The binder covered a surface of loops and helices on 7-carboxy-7-deazaguanine synthase (QueE) from Hyperthermus butylicus, where exposed prolines and leucines lay among charged and polar side chains. All structures and binding outcomes described here were predicted by computation, and none was measured.

Target sequence: MSRSARRKTSALNTVLRVVEVFASIQGEGPFTGTYSVFVRLAGCNLRCPFCDTRYAWSLEAGKPLGVEELVEEIARYEPSLVVITGGEPLLQRHPLNSLVEGLESLGLRVQLETNGILPAPARDEQLWRVYHVVSPKDVPVRVPGAKLHPSWVDYARATGRAWFKFLVANEQHVREVAEYVAKLGIPRSRVYIMPLTPEKLDMKELLELHSRIASLAVKWRLNFSPRLHLLVQLP

Starting minibinder, 99 residues: SEFLRLAKIYQRAAERALRKGDYEKAVYYLYLVADLALEKGDLELAIEYLEKAAEIAQRANLRELEARVYELLARVYEALGDKEKAEEYRRKAEEIREG

Predicted complex (target, then binder):
């Protein structure tokens, strides 16, 4: 086999640490409502106090899966969107690029969820061509060590394939987001605010929180992200 | 009122977290209640929740959250016009971040 063919075969045998794969609805951000397969990767570079997926923090929480096997498993769901999430998926950047290559060869749309601490994709990465929802954790929620890498703003401007989603609990948080995105030169059309949603809310509480944050989104001329899967009781 | 309904959401979330021994979530949600109170100018209520959050954070050795609670206490005392207390809490937060 040629060196190029061997390298492609080796990349397809690359291993990812995967916590779970499941079908559901994308409940957040610009692709809300889309029938999706979620791939949750192990490992995170943050320990957010409000995290609802703490079981993905450790790399050891993931099982090793070959990229080729994972592509085949995902394809069987016939998804409209493949959502790669975690922990922080970019901690497994090299095999993640291999997964993206395999998924795109089948014509599957891919969206990555990231906290934006690690740099945005380079032009020669497979990740360059996919969609990204970047959720900074430095403002307004102020998680230590969560500084957004500036390359994400450049990437969004160059490609149009990144959106920025912020957890907020009140109007002061929304004001901070507005100031932050203005300072970085992020247009409002790429910004989502989403309710910081505790676990185990009853439906009345969940709707009240959504209603308040949605009203603030209108007031501040920002996009609103629901937690739709919570409203319709899907994983 | 809308403020009271939102404050109750985070207050009950903090209570649930305490019952499960999740002190990080409990402190963070009490902090959010206080942040809401400050937004509405109820400084006494903000102090009440922040003092509870500080006690829990200190006993549970949650240094980063303890520092954040002190930072918000400093903002609340600044809003009260008590510059001495505001500076005291800023210093407390800085000591944690430097240690």
């Amino acid at each position: 086999m040629s060196r190029s063919a061997r390298r492609k075969t080796s990349a397809l045998n690359t291993v990812l640490r995967v916590v779970e794969v499941f079908a559901s609805i994308q409940g957040e951000g610009p692709f809300t409502g889309t029938y999706s397969v979620f791939v949750r990767l192990a490992g995170c570079n943050l320990r957010c106090p409000f995290c609802d997926t703490r079981y993905a923090w450790s790399l050891e929480a993931g099982k090793p899966l070959g990229v080729e096997e994972l592509v085949e498993e995902i394809a069987r769901y016939e998804p409209s969107l493949v959502v790669i999430t975690g922990g922080e998926p970019l901690l497994q950047r090299h095999p993640l690029n291999s997964l993206v290559e395999g998924l795109e060869s089948l014509g599957l749309r891919v969206q990555l969820e990231t906290n934006g601490i690690l740099p945005a994709p380079a032009r020669d990465e497979q990740l360059w061509r996919v969609y990204h929802v970047v959720s900074p954790k430095d403002v307004p929620v102020r998680v230590p060590g969560a500084k957004l890498h500036p390359s994400w703003v450049d990437y969004a401007r160059a490609t149009g394939r990144a959106w920025f989603k912020f957890l907020v609990a009140n109007e002061q948080h929304v004001r901070e987001v507005a100031e932050y995105v203005a300072k970085l030169g992020i247009p409002r059309s790429r910004v989502y605010i989403m309710p910081l949603t505790p676990e185990k809310l009853d439906m009345k509480e969940l709707l009240e929180l959504h209603s308040r944050i949605a009203s603030l989104a209108v007031k501040w001329r920002l996009n609103f992200s629901p937690r739709l899967h919570l409203l319709v009781q899907l994983p | 009122s809308e403020f009271l309904r939102l404050a109750k959401i985070y207050q009950r979330a903090a209570e649930r977290a305490l019952r499960k021994g999740d002190y990080e979530k409990a402190v963070y949600y009490l902090y959010l209640v206080a942040d809401l109170a400050l937004e509405k100018g109820d400084l006494e209520l903000a102090i009440e929740y922040l003092e509870k959050a500080a006690e829990i954070a200190q006993r549970a050795n949650l240094r980063e959250l303890e520092a954040r609670v002190y930072e918000l206490l400093a903002r609340v005392y600044e809003a009260l016009g008590d510059k001495e207390k505001a500076e005291e809490y800023r210093r407390k937060a800085e000591e944690i971040r430097e240690g």

The binder's first helix lay against target residues from Pro198 to Arg212. Its second helix ran from the target's Pro49 and Arg54 to Asn170 and His173, and its fourth reached the target loop around Arg142.

Round 1 introduced Leu32→Met and Asp35→Glu into the second helix. Leu32 had rested on the target's Ala169 and Leu196, while Asp35 had hydrogen-bonded to Asn170 and His173. Predicted affinity rose, and the double mutant became the current lead. Both new side chains lay against His173, and Glu35 kept the hydrogen bond to it. Their longer reach may have suited the histidine, but this round could not divide the credit.

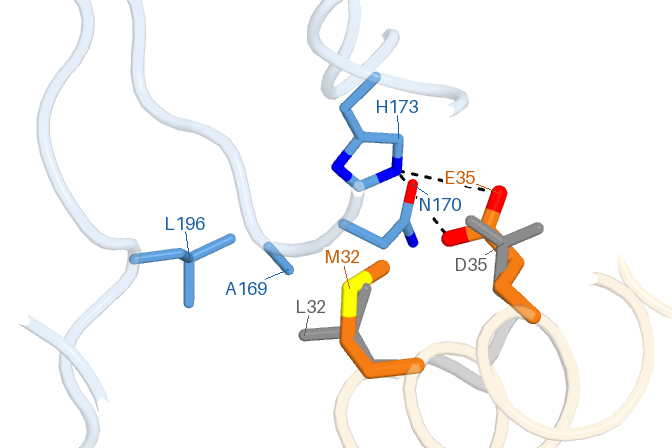
Leu32→Met and Asp35→Glu, with old side chains in gray, new ones in orange, and target residues Ala169, Asn170, His173 and Leu196 in blue. These views use one predicted model apiece and draw its polar contacts as dashes; the discussion ignores those that don't recur across predictions.

Round 2 combined Ile9→Arg with Glu35→Thr. Ile9, in the first helix, had touched the target's Leu201, Glu205 and Leu209, and Glu35 had engaged His173. Computed binding went down sharply, and the pair was discarded. The binder could no longer be placed reliably, so its new contacts were unknown. A charge among leucines or a side chain too short for His173 could each have been responsible.

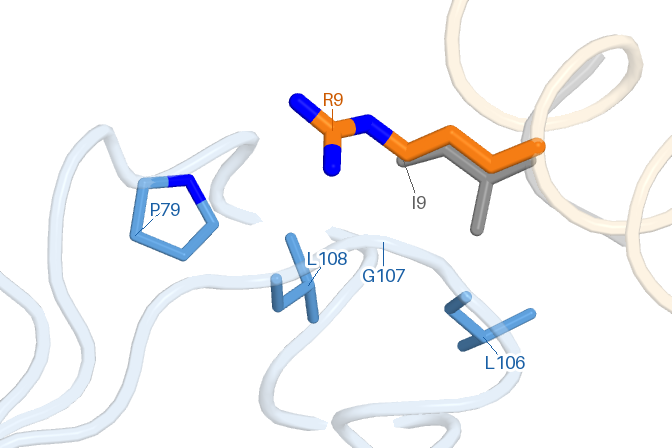
Ile9→Arg, with the old binder laid onto the new pose and target residues Pro79, Leu106, Gly107 and Leu108 drawn.

Round 3 tried Ile9→Val, at the same contact with the target's leucines, and Met32→Leu, where methionine had touched His173. Predicted affinity was essentially unchanged, and the current lead stayed. Val9 kept Leu201 and Glu205 but lost Leu209, Leu32 returned to Ala169 and Leu196, and Glu35 gained a hydrogen bond to Asn170. Both positions seemed to tolerate modest hydrophobic swaps, hinting that Glu35 had mattered more in round 1.

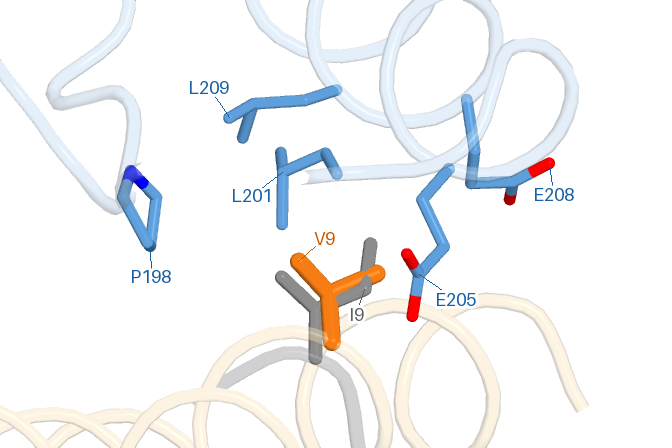
Ile9→Val beside target residues Leu201, Glu205 and Leu209.

Round 4 made Leu6→Glu and Lys20→Gln in the first helix. Leu6 had leaned on the target's Leu209 and Arg212, and Lys20 had sat near its similarly charged Lys200. This variant was predicted to bind worse and was dropped. Glu6 formed a salt bridge with Arg212 but left Leu209, Gln20 only grazed Lys200, and the binder's Arg5 lost its salt bridge to Glu208. The new ion pair probably could not repay those lost contacts, although the two mutations were not separated.

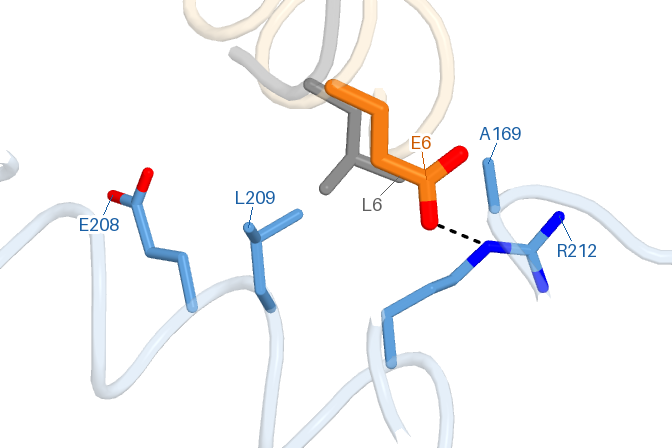
Leu6→Glu beside target residues Glu208, Leu209 and Arg212.

Round 5 paired Met32→Leu with Leu36→Met in the second helix. Met32 had contacted the target's His173, whereas Leu36 had scarcely reached Ala169 and Asn170. Predicted affinity increased slightly, and both mutations were carried forward. Leu32 regained Ala169 and Leu196, Met36 settled against Asn170, and the binder's Glu24 gained a salt bridge to Arg54. The small gain may have reflected a general adjustment of the fit, since the first helix also lost some contact with Leu209.

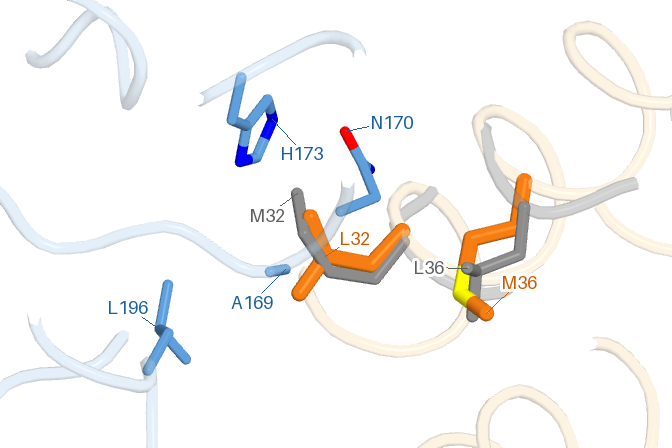
Met32→Leu and Leu36→Met with target residues Ala169, Asn170, His173 and Leu196.

Round 6 tested Met36→Phe alone, at the contact with the target's Asn170. Predicted affinity fell, so methionine stayed. Phe36 still touched Asn170, but the binder's Glu2 lost its salt bridge to Arg212, and its Lys25 lost a hydrogen bond to the Cys51 backbone. The rigid ring may have nudged the binder away from these partners.

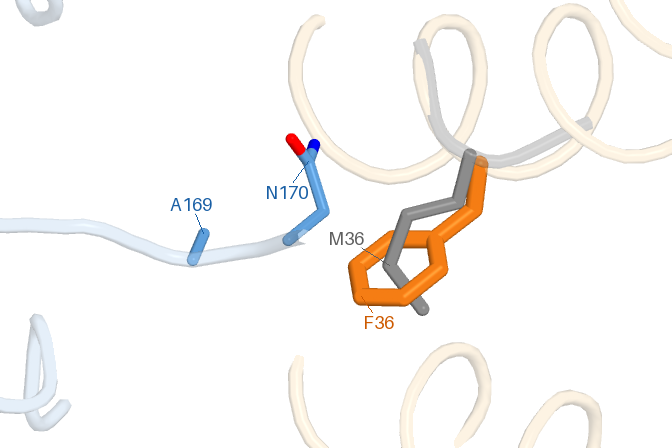
Met36→Phe beside target residues Ala169 and Asn170.

Round 7 changed the same Asn170 contact with Met36→Leu and added Leu72→Met, at a fourth-helix position with no lasting target contact. Computed binding held level, and neither mutation was kept. Leu36 only brushed Ala169 and Asn170, and Met72 stayed out of the interface. New hydrogen bonds from the binder's Glu35 and Glu39 may have offset losses around the target's Pro49 and Arg54.

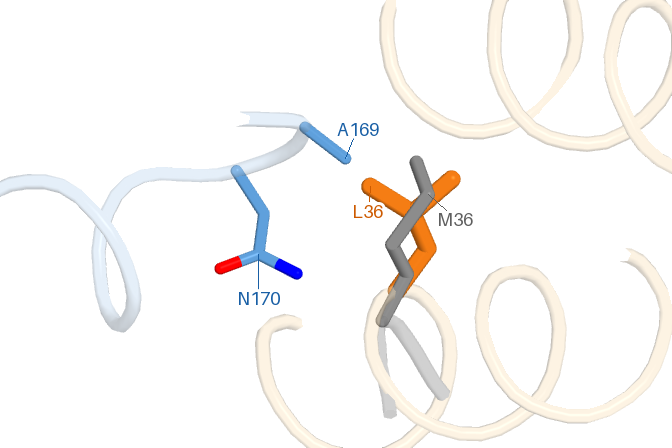
Met36→Leu beside target residues Ala169 and Asn170.

Round 8 brought Glu24→Asp in the second helix, with Arg68→Leu and Glu71→Asp in the fourth. Glu24 had touched the target's Pro49 and paired with Arg54, while Glu71 had no stable partner. Arg68 had hydrogen-bonded to the backbone of the target's Val141 and Arg142, close to the latter's positive charge. Computed binding went up, making this the current lead. Asp24 preserved both contacts, Asp71 made none, and Leu68 lay against Arg142. Replacing charge repulsion with a nonpolar contact was a plausible explanation, though not an isolated one.

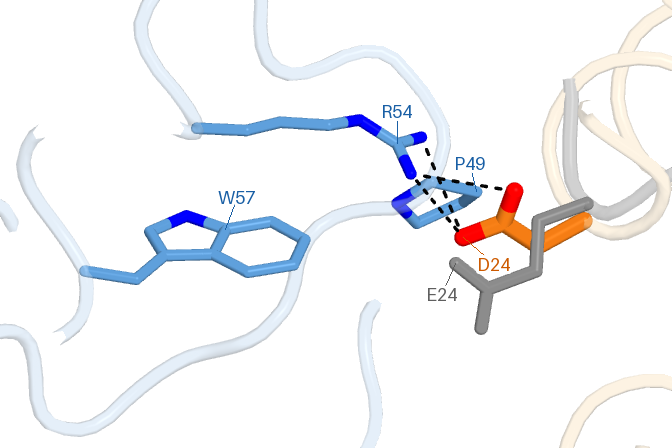
Glu24→Asp with target residues Pro49, Arg54 and Trp57.

Round 9 applied Met36→Leu, Leu68→Arg and Asp71→Glu. Met36 had touched the target's Asn170, Leu68 had touched Arg142, and Asp71 had been free. Predicted affinity decreased slightly, and the current lead was retained. Leu36 still met Asn170 and Glu71 remained free. Arg68 recovered its backbone hydrogen bonds, but the binder's Glu35 lost a salt bridge to Arg142. This fitted a preference for a neutral residue at 68, although positions 68 and 71 had again changed together.

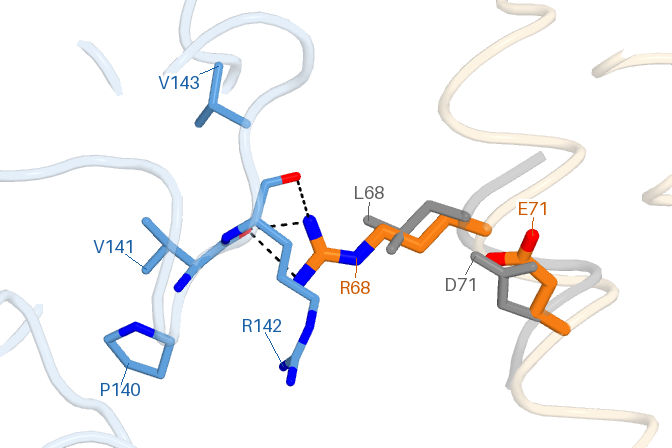
Leu68→Arg and Asp71→Glu with target residues Pro140, Val141, Arg142 and Val143.

Round 10 combined Lys8→Glu and Glu15→Lys, at first-helix positions outside the interface, with Met36→Leu at the target's Asn170. The variant was predicted to bind about as well and was set aside. The swapped charges found no target partner, while Leu36 maintained the Asn170 contact. Leucine and methionine thus appeared nearly interchangeable there.

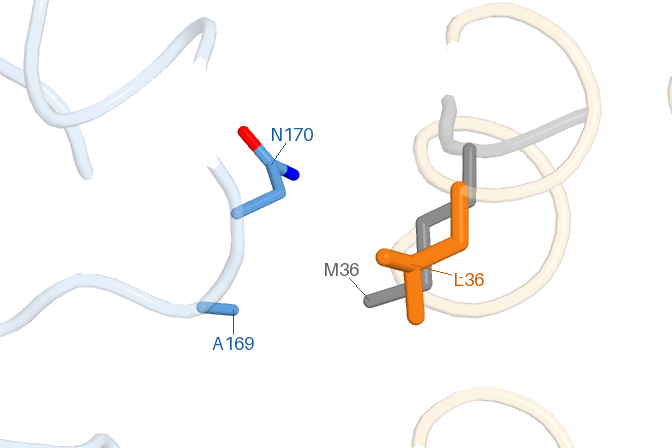
Met36→Leu with the target's Ala169 and Asn170.

Round 11 introduced Leu6→Ile, Leu18→Met, Met36→Leu, Leu38→Glu and Glu64→Gln. On the target, Leu6 had contacted Leu209 and Arg212, Met36 had met Asn170, and Glu64 had touched Pro144 from the fourth helix. Leu18 and Leu38 had no regular partners. Predicted affinity rose slightly, and all five mutations entered the current lead. Ile6 now lay against Glu208 and Leu209, and the binder's Ile9 and Tyr10 regained Leu209. Leu36 and Gln64 kept the existing contacts, while Met18 and Glu38 made none. Closer seating of the first helix may have helped, but no single mutation could be credited.

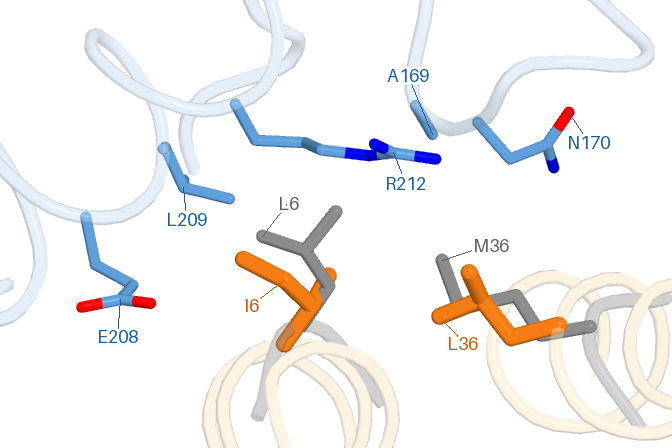
Leu6→Ile and Met36→Leu with target residues Asn170, Glu208, Leu209 and Arg212.

Round 12 tested Asp24→Glu alone, where aspartate had touched the target's Pro49 and paired with Arg54. Predicted affinity hardly moved, and Asp24 stayed. Glu24 kept Pro49 but lost the salt bridge, while the binder's Asp22 formed one with Arg54, perhaps compensating. This made position 24 a less likely source of the gain in round 8.

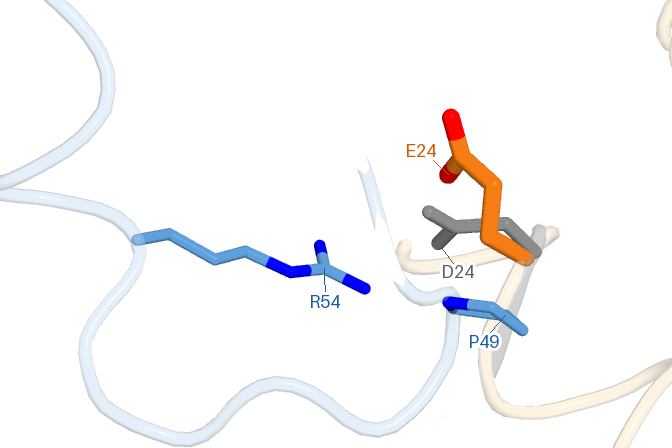
Asp24→Glu beside target residues Pro49 and Arg54.

Round 13 made Phe3→Met and Met18→Arg in the first helix and Glu38→Leu in the second, all at positions without sustained target contact. Computed binding stayed about the same, and the mutations were not kept. The contacts were unchanged too, suggesting that these positions contributed little to recognition.

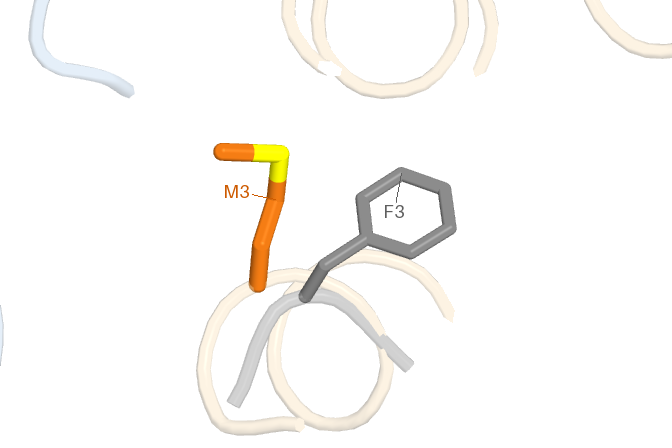
Phe3→Met, with no target residue near enough to be drawn.

Round 14 combined Arg12→Tyr, Tyr29→Leu and Leu32→Thr. Arg12, in the first helix, had formed a salt bridge with the target's Glu205. In the second, Tyr29 had covered Pro198 and Leu32 had rested on Ala169 and Leu196. Predicted affinity showed no clear change, and the current lead stood. Tyr12 left the interface, Leu29 kept Pro198, and Thr32 made only glancing contact. The binder's Tyr10 gained contact with Leu196, but the contacts did not fully explain why the losses cost so little.

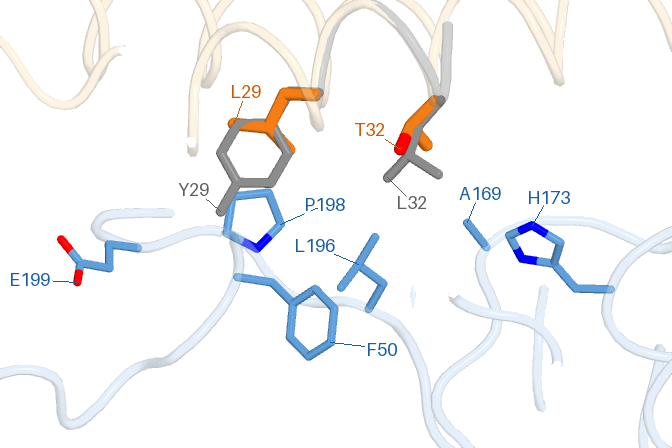
Tyr29→Leu and Leu32→Thr with target residues Ala169, Leu196 and Pro198.

The best design overall came from round 11 and was predicted to bind far better than the start, with a confidently modelled interface. It carried Leu6→Ile, Leu18→Met, Glu24→Asp, Asp35→Glu, Leu38→Glu, Glu64→Gln, Arg68→Leu and Glu71→Asp.

Final sequence: SEFLRIAKIYQRAAERAMRKGDYDKAVYYLYLVAELAEEKGDLELAIEYLEKAAEIAQRANLRQLEALVYDLLARVYEALGDKEKAEEYRRKAEEIREG

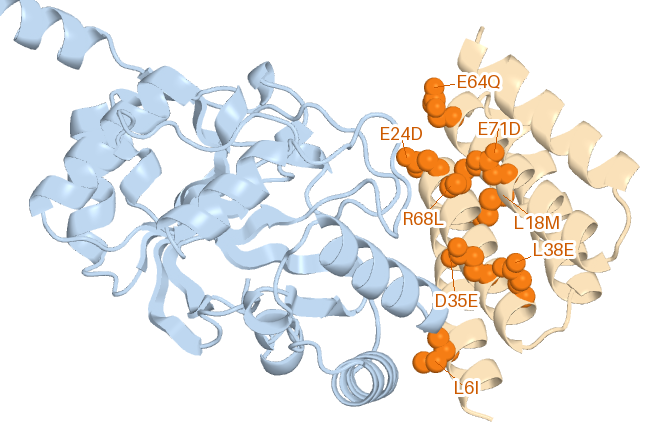
The final complex, with the target in pale blue, the binder in pale orange, and side chains that differ from the start as orange spheres.

The predictions favored aliphatic side chains at binder positions 6 and 9 against the target's Leu201 and Leu209, glutamate at 35 toward Asn170, His173 and Arg142, and leucine at 68 beside Arg142. These preferences were inferred from grouped mutations. Either acidic residue served at 24 near Arg54, leucine or methionine suited 36, and positions 12, 29 and 32 tolerated change. The binder's Tyr10, Ala13 and Tyr28 covered the target's Pro198, Pro49 and Phe50, while its Glu2, Arg5 and Lys25 supplied salt bridges, but none of these was varied. The predictions argued against phenylalanine at 36 and, less directly, against charges at 6 or 9, threonine at 35 and arginine at 68.